# Side-chain preferences at an antibody–acylphosphatase interface

The site on this Burkholderiaceae acylphosphatase poses a mixed chemical problem. An alanine-rich helical face offers few polar side chains to pair with, while beside it glutamates, arginines and a histidine mingle opposite charges. The binder, an antibody Fv, faces both surfaces at once.

Target sequence: MNVKRLTVYANPGSLRVVAVWKSLIEHRAQVCGWSAHVNNAGGRESLSVDLVDCPAERLAIISAALSAGPMTVLTSDAESTIRSS

Starting design: VH: EVQLQESGPSLVKPSQTLSLTCSVTGDSIRRRYLSWIRKFPGNKLEYMGYIAAQGETTYHPSLKSRISITRDTSKNQHYLQLSSVTTEDTATYYCANIALEYWGEGTLVTVSA VL: DIVLTQSPATLSVTPGDSVSLSCRASQSVGQDLHWYQQKSHESPRLLIKYASTLMSGIPSRFSGSGSGTDFTLSINSVETEDFGMYFCQQYNKSPMTFGGGTKLEIK

Predicted structure:
Amino acid sequence: MNVKRLTVYANPGSLRVVAVWKSLIEHRAQVCGWSAHVNNAGGRESLSVDLVDCPAERLAIISAALSAGPMTVLTSDAESTIRSS
Amino acid sequence: EVQLQESGPSLVKPSQTLSLTCSVTGDSIRRRYLSWIRKFPGNKLEYMGYIAAQGETTYHPSLKSRISITRDTSKNQHYLQLSSVTTEDTATYYCANIALEYWGEGTLVTVSA
Amino acid sequence: DIVLTQSPATLSVTPGDSVSLSCRASQSVGQDLHWYQQKSHESPRLLIKYASTLMSGIPSRFSGSGSGTDFTLSINSVETEDFGMYFCQQYNKSPMTFGGGTKLEIK
Repeated sequence: MNVKRLTVYANPGSLRVVAVWKSLIEHRAQVCGWSAHVNNAGGRESLSVDLVDCPAERLAIISAALSAGPMTVLTSDAESTIRSS
Repeated sequence: EVQLQESGPSLVKPSQTLSLTCSVTGDSIRRRYLSWIRKFPGNKLEYMGYIAAQGETTYHPSLKSRISITRDTSKNQHYLQLSSVTTEDTATYYCANIALEYWGEGTLVTVSA
Repeated sequence: DIVLTQSPATLSVTPGDSVSLSCRASQSVGQDLHWYQQKSHESPRLLIKYASTLMSGIPSRFSGSGSGTDFTLSINSVETEDFGMYFCQQYNKSPMTFGGGTKLEIK
């Protein structure tokens, strides 16, 4: 199982959560986890989504779709999964 | 609505560098992944590579030593350079988004002595 | 590189016929298989993404099926505007590759 993390950041009120999920569904992404962070002091909000076995080009395509508009998109390996135990 | 338009010389001599511009209207390229594709005589399509929103590039392995994709966000343009061309590089060149949903009109480049 | 093999190379039909175009991948691409139409003097047009999802504005007579290595584009009752080249494309593994195309022509 290879897990990649897609994190979307936006200023308060600009995090388009429904658009993120629509894009993941559209591109057949398989989600194994997610988390959201809301800053009560008015800072940036974020949504992180962990994707199972997502090919690199598919991740780039999803990132491109979400990068239009008010959101900033970062990708990473969510735990190279591997470690540990 | 996003529109893409390729431009550049239609004739290039062997050993020279092929240079093309893709102009984007209707949206900013600051945060966009933009790509180049070419179609050879005989209807064979080749994905050449792309430039990511942060400026990183990924190229087809067979072109990696000869290709450069760059951009100028202030002009809303991205560029293809292909060095040391031969007649085998004769093709119609397209720019597109990475998902290949929006394509430019294409521009024919002939490499001929 | 993943090789996409399209067959037949040319398909001659009369308007009203129903047809199927084949695309086979040299190794599994899951559902990352996409179909394009290219008419003379036009740029490619995306018809179907992810094997079976019809793009907005594409007539419902087009459909796609398949997964893994074996994929089909079907056209129910071909219309005169459907003649042209059809390409499959994958981005499951780098580099992104296209099939050699099927020419759909009037009989």

All structures and binding outcomes here are computed predictions, unsupported by experimental affinity measurements. Binder residues are labelled heavy or light and numbered sequentially along each chain. Each mutant is built on and compared with the baseline, the best design up to that point.

## The light chain and the charged patch

Light Tyr50→Gln replaces a CDR-L2 ring that lies against target His27 and Arg28 and hydrogen-bonds to His27. With this substitution in place, predicted binding falls. The glutamine bonds to the backbone of target Glu26 instead, which apparently cannot compensate for the ring's broad contact.

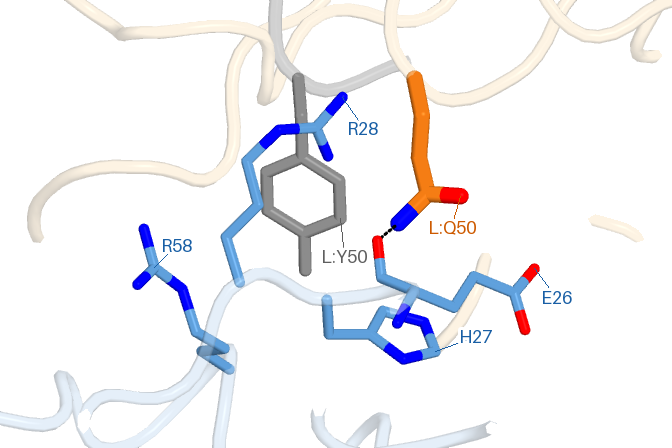
Light Tyr50→Gln near target Glu26, His27, Arg28 and Arg58, with the old side chain gray, the new one orange and target residues blue. These views use one predicted model apiece and draw its polar contacts as dashes; the description keeps to bonds found in a majority of the models.

Light Ser52→Arg alters a CDR-L2 residue with no persistent target contact. Computed affinity holds steady. The arginine finds no lasting partner either, so its charge probably goes unused.

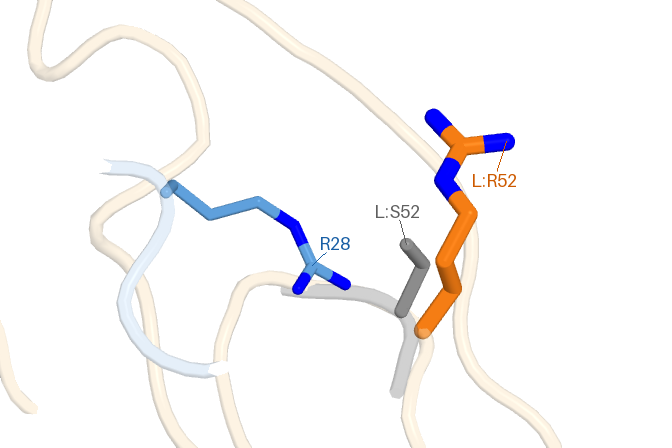
Light Ser52→Arg with target Arg28.

Light Tyr91→Asp removes a CDR-L3 ring that touches target Glu57, Arg58 and Ile61. The mutant is predicted to bind about as strongly as before, and the baseline stands. Aspartate forms a salt bridge and a backbone hydrogen bond with Arg58, gains that plausibly just offset the lost packing.

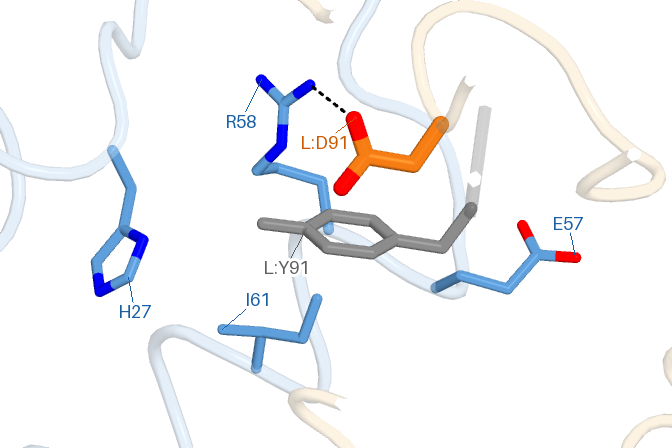
Light Tyr91→Asp among target His27, Glu57, Arg58 and Ile61.

## The helical face and its polar flank

Heavy Tyr33→His shrinks a CDR-H1 ring that covers target Ala60, Ser63 and Ala64. Modelled in the complex, this mutant is seemingly a weaker binder. Histidine keeps both alanine contacts but loses Ser63, suggesting that the smaller, more polar ring covers the helix less well.

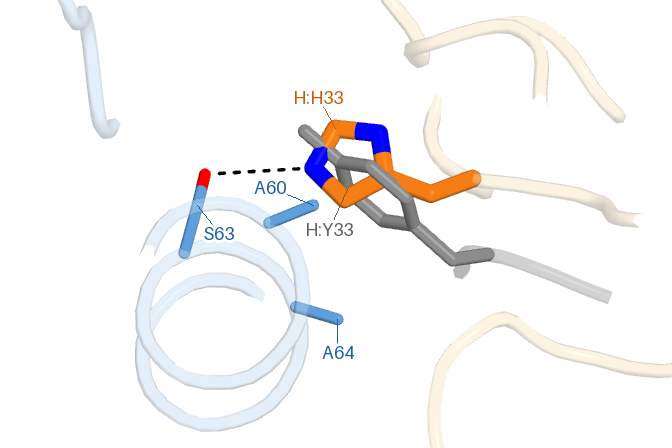
Heavy Tyr33→His beside target Ala60, Ser63 and Ala64.

Light Asp32→Ala removes the CDR-L1 carboxylate that pairs with target Arg58. The mutant shows poorer predicted binding. Its placement on the target is uncertain, but alanine cannot form the salt bridge, and that is the likely cost.

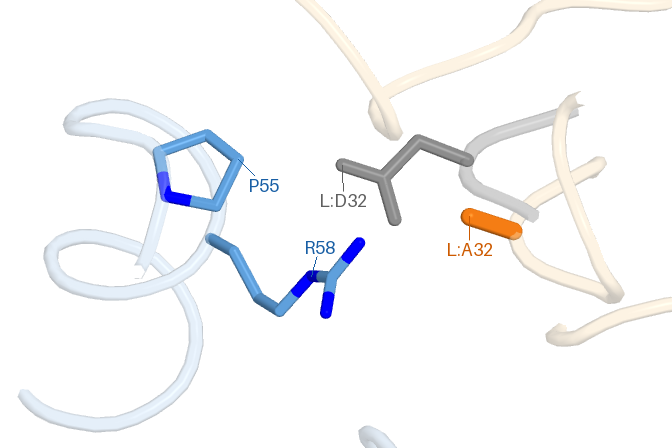
Light Asp32→Ala with target Pro55 and Arg58.

Light Tyr50→Gly strips away the side chain that meets target His27 and Arg28. This mutant is expected to bind far less avidly than the baseline. No reliable binding geometry emerges; the missing ring and a more flexible loop may both contribute.

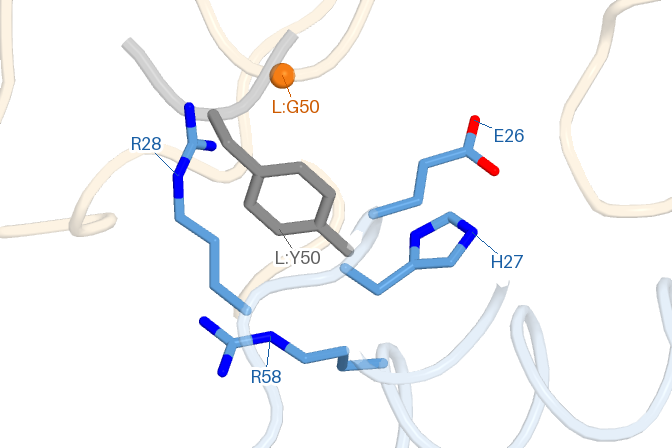
Light Tyr50→Gly near target Glu26, His27, Arg28 and Arg58.

Heavy Ile98→Met changes a CDR-H3 residue resting against target Ala60 and Ile61. Predicted binding stays level, so isoleucine remains. Methionine also reaches Ala64, and heavy Arg32 meets target Ala68, but heavy Ala99 loses target Ile61 and light Lys49 loses its packing against target Glu26. The changes appear to cancel.

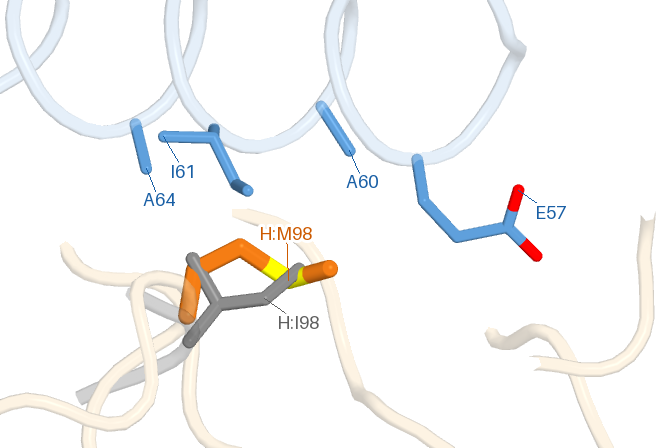
Heavy Ile98→Met among target Glu57, Ala60, Ile61 and Ala64.

Heavy Ala52→Leu enlarges a CDR-H2 residue that makes no regular contact with the target. Computed affinity goes down sharply. The complex cannot be modelled with confidence, so contacts offer no explanation, although leucine may crowd its neighbors.

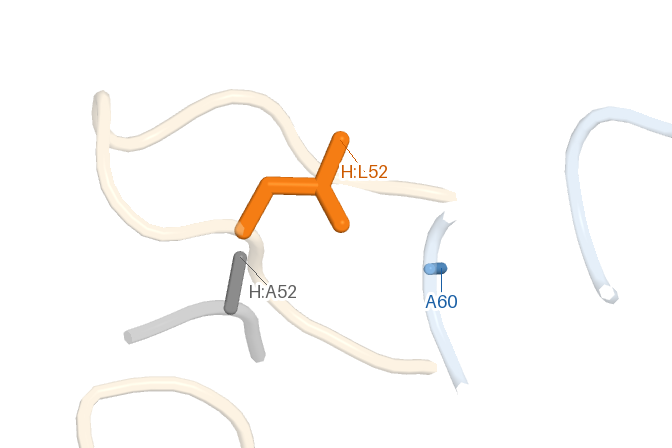
Heavy Ala52→Leu with target Ala60.

## The light-chain loops and adjoining framework

Light Tyr91→Glu puts an acid in place of the ring touching target Glu57, Arg58 and Ile61. This mutant is predicted to bind more strongly and becomes the baseline. Glutamate makes the same salt bridge and backbone hydrogen bond with Arg58 as aspartate, but also retains contact with Ile61. Its extra methylene probably lets it serve both charged and nonpolar neighbors.

Elsewhere, heavy Ile29 meets target Ser67, heavy Tyr47 meets target Glu57, and heavy Arg30 bonds to the backbone of target Ala65. Light Tyr50 loses its hydrogen bond to target His27.

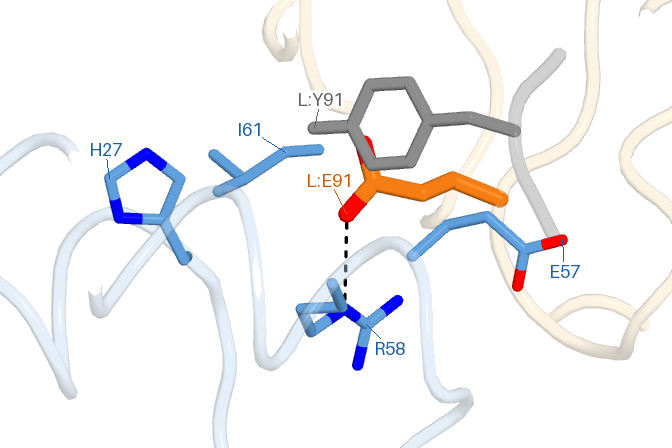
Light Tyr91→Glu among target His27, Glu57, Arg58 and Ile61.

Light Tyr50→Thr replaces the ring that still lies against target His27 and Arg28. In the model, this mutant appears to be a weaker binder. Threonine only grazes Arg28 and seems too short to span the patch, and the heavy Arg30 bond to target Ala65 disappears.

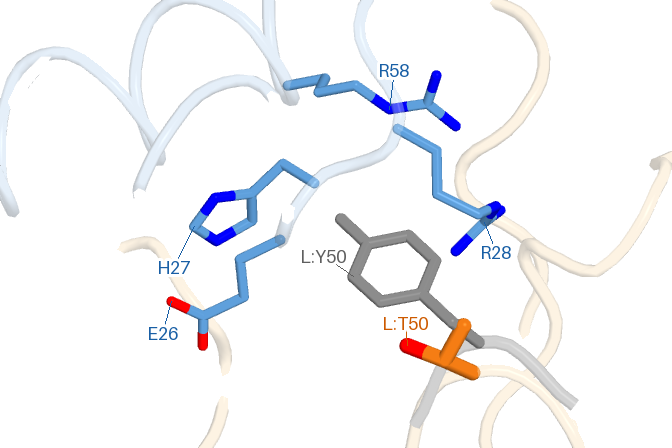
Light Tyr50→Thr near target Glu26, His27, Arg28 and Arg58.

Light Lys49→Tyr changes a framework residue that forms a salt bridge with target Glu26. The mutant shows much poorer predicted binding. Its position on the target is unresolved, but losing the charge pair and adding a bulky ring are both plausible causes.

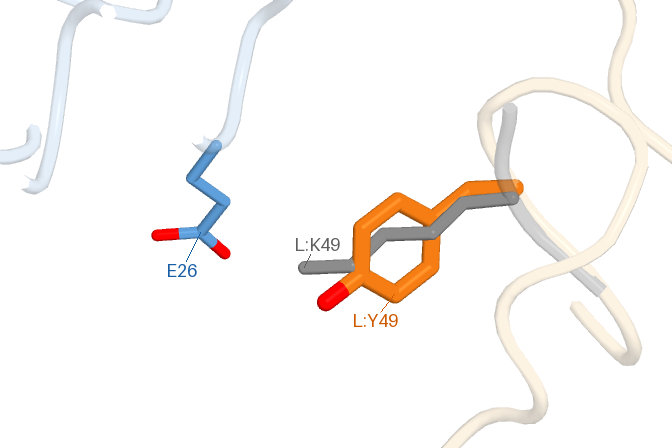
Light Lys49→Tyr, laid onto the earlier design's pose, with target Glu26.

Light Tyr50→Ser leaves a small hydroxyl side chain where the ring meets target His27 and Arg28. The mutant is expected to bind much less avidly than the baseline. Serine hydrogen-bonds to Arg28 and light Gln31 gains packing there, while heavy Arg30 loses its bond to target Ala65. As with glutamine, a hydrogen bond seems a poor substitute for the ring's surface.

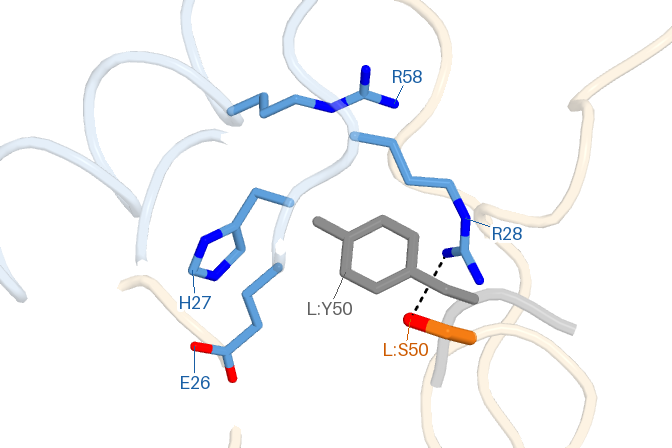
Light Tyr50→Ser near target Glu26, His27, Arg28 and Arg58.

Light Tyr50→Arg sets a long cation in place of the same contact with target His27 and Arg28. Predicted binding falls steeply, and the model settles on no dependable arrangement. Repulsion from Arg28 may add to the loss of the ring.

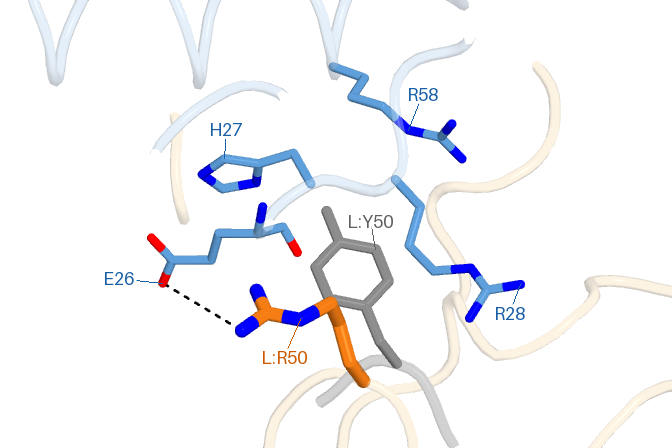
Light Tyr50→Arg near target Glu26, His27, Arg28 and Arg58.

Light Lys93→Gly removes a CDR-L3 side chain with no sustained target contact. Computed affinity goes down. Glycine makes no lasting contact either; heavy Tyr47 loses target Glu57, while light Gln31 gains packing against target Arg28. The effect is probably indirect, perhaps a loosening of the loop that carries light Glu91.

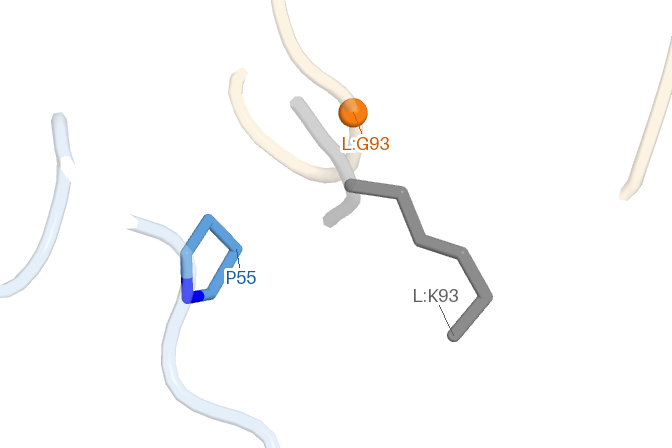
Light Lys93→Gly with target Pro55.

## Contacts along the target helix

Heavy Thr58→Gly trims a CDR-H2 residue that only brushes target Ala56. The mutant is predicted to bind more strongly and is carried forward as the baseline. Glycine has no consistent target contact, but heavy Tyr33 gains a hydrogen bond to target Ser63, while heavy Tyr50 loses one to the Ala56 backbone. These contacts do not clearly explain the gain, which may reflect a small repositioning against the helix.

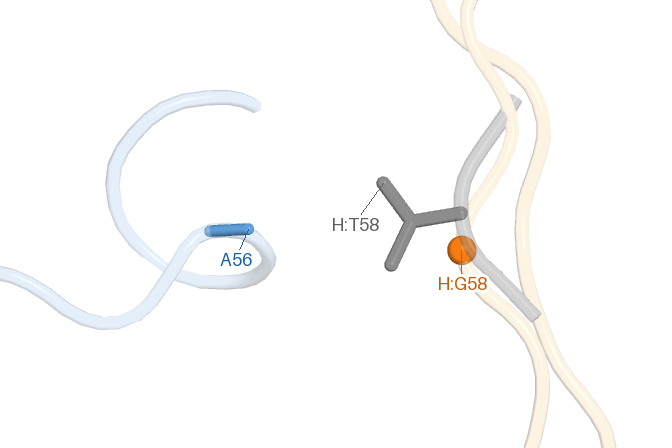
Heavy Thr58→Gly with target Ala56.

Heavy Tyr50→Pro replaces a CDR-H2 ring spread over target Ala56, Glu57 and Ala60. As modelled, this mutant is seemingly a far weaker binder. No trustworthy placement is found. Proline removes the aromatic surface and may also distort the backbone, and the two effects cannot be separated.

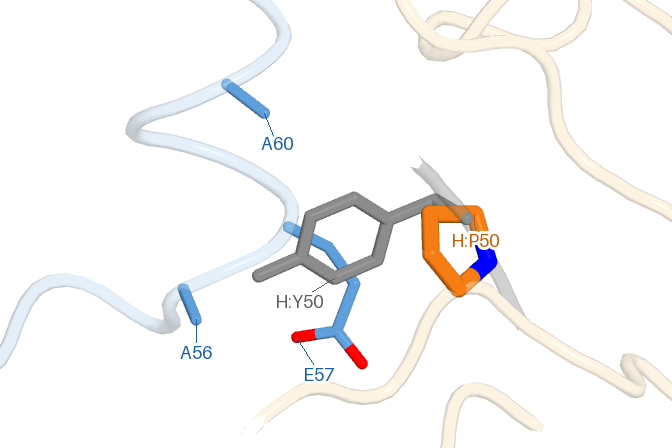
Heavy Tyr50→Pro, laid onto the earlier design's pose, with target Ala56, Glu57 and Ala60.

Light Met96→Leu alters a CDR-L3 residue touching target Pro55 and Glu57. The mutant shows essentially unchanged predicted binding, and methionine is kept. Leucine holds Glu57 but not Pro55, suggesting that the Pro55 contact contributes little.

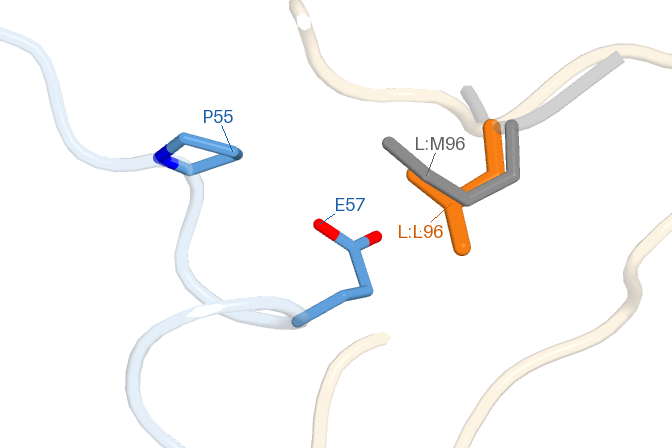
Light Met96→Leu beside target Pro55 and Glu57.

Heavy Tyr33→Asn replaces the ring that now hydrogen-bonds to target Ser63 and lies against both Ser63 and Ala64. The mutant is expected to bind less avidly than the baseline. Asparagine makes only marginal contact with Ala64, though heavy Ile29 picks up target Ala68. Like histidine, it appears to lack tyrosine's reach.

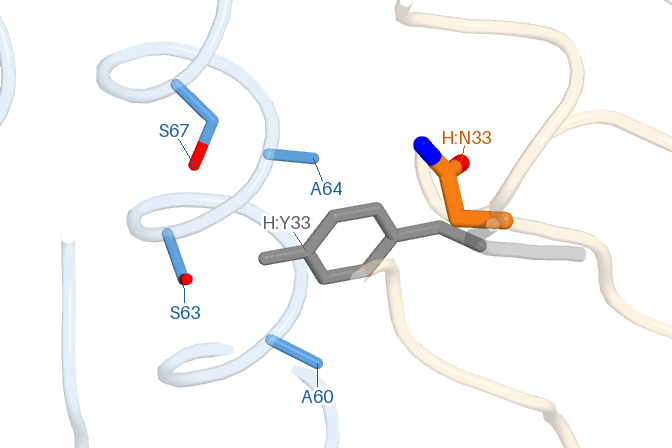
Heavy Tyr33→Asn near target Ala60, Ser63, Ala64 and Ser67.

## The complete interface

The best design carries light Tyr91→Glu + heavy Thr58→Gly. It is predicted to bind far better than the starting design, with moderate confidence in the modelled interface.

Final design: VH: EVQLQESGPSLVKPSQTLSLTCSVTGDSIRRRYLSWIRKFPGNKLEYMGYIAAQGETGYHPSLKSRISITRDTSKNQHYLQLSSVTTEDTATYYCANIALEYWGEGTLVTVSA VL: DIVLTQSPATLSVTPGDSVSLSCRASQSVGQDLHWYQQKSHESPRLLIKYASTLMSGIPSRFSGSGSGTDFTLSINSVETEDFGMYFCQQENKSPMTFGGGTKLEIK

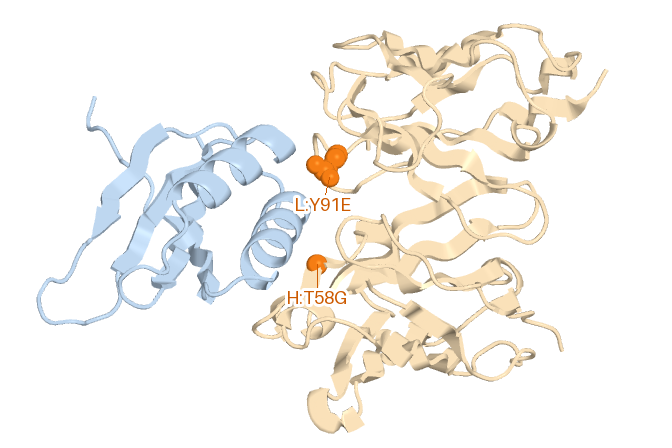
The whole final complex, with the target pale blue, the binder pale orange and side chains that differ from the start as orange spheres.

On the charged patch, the predictions favor complementary charges: light Lys49 against target Glu26, and light Asp32 and Glu91 against target Arg58. At light 91, the preferred acid is long enough to touch target Ile61 as well. Target His27 and Arg28 appear to want the broad ring of light Tyr50, since all the replacements tried fare worse, although none of them is aromatic.

Along the helix, the predictions favor tyrosine at heavy 33, over target Ser63 and Ala64, and at heavy 50, over target Ala56, Glu57 and Ala60, although only proline is tested at the latter. Heavy 98 and light 96 each tolerate a second nonpolar side chain. Glycine is preferred to threonine at heavy 58.

The predictions argue against shrinking these tyrosines, breaking the salt bridges, adding bulk at heavy 52 or placing glycine at light 93. The last two cases suggest that even residues making no direct contact can shape the fit.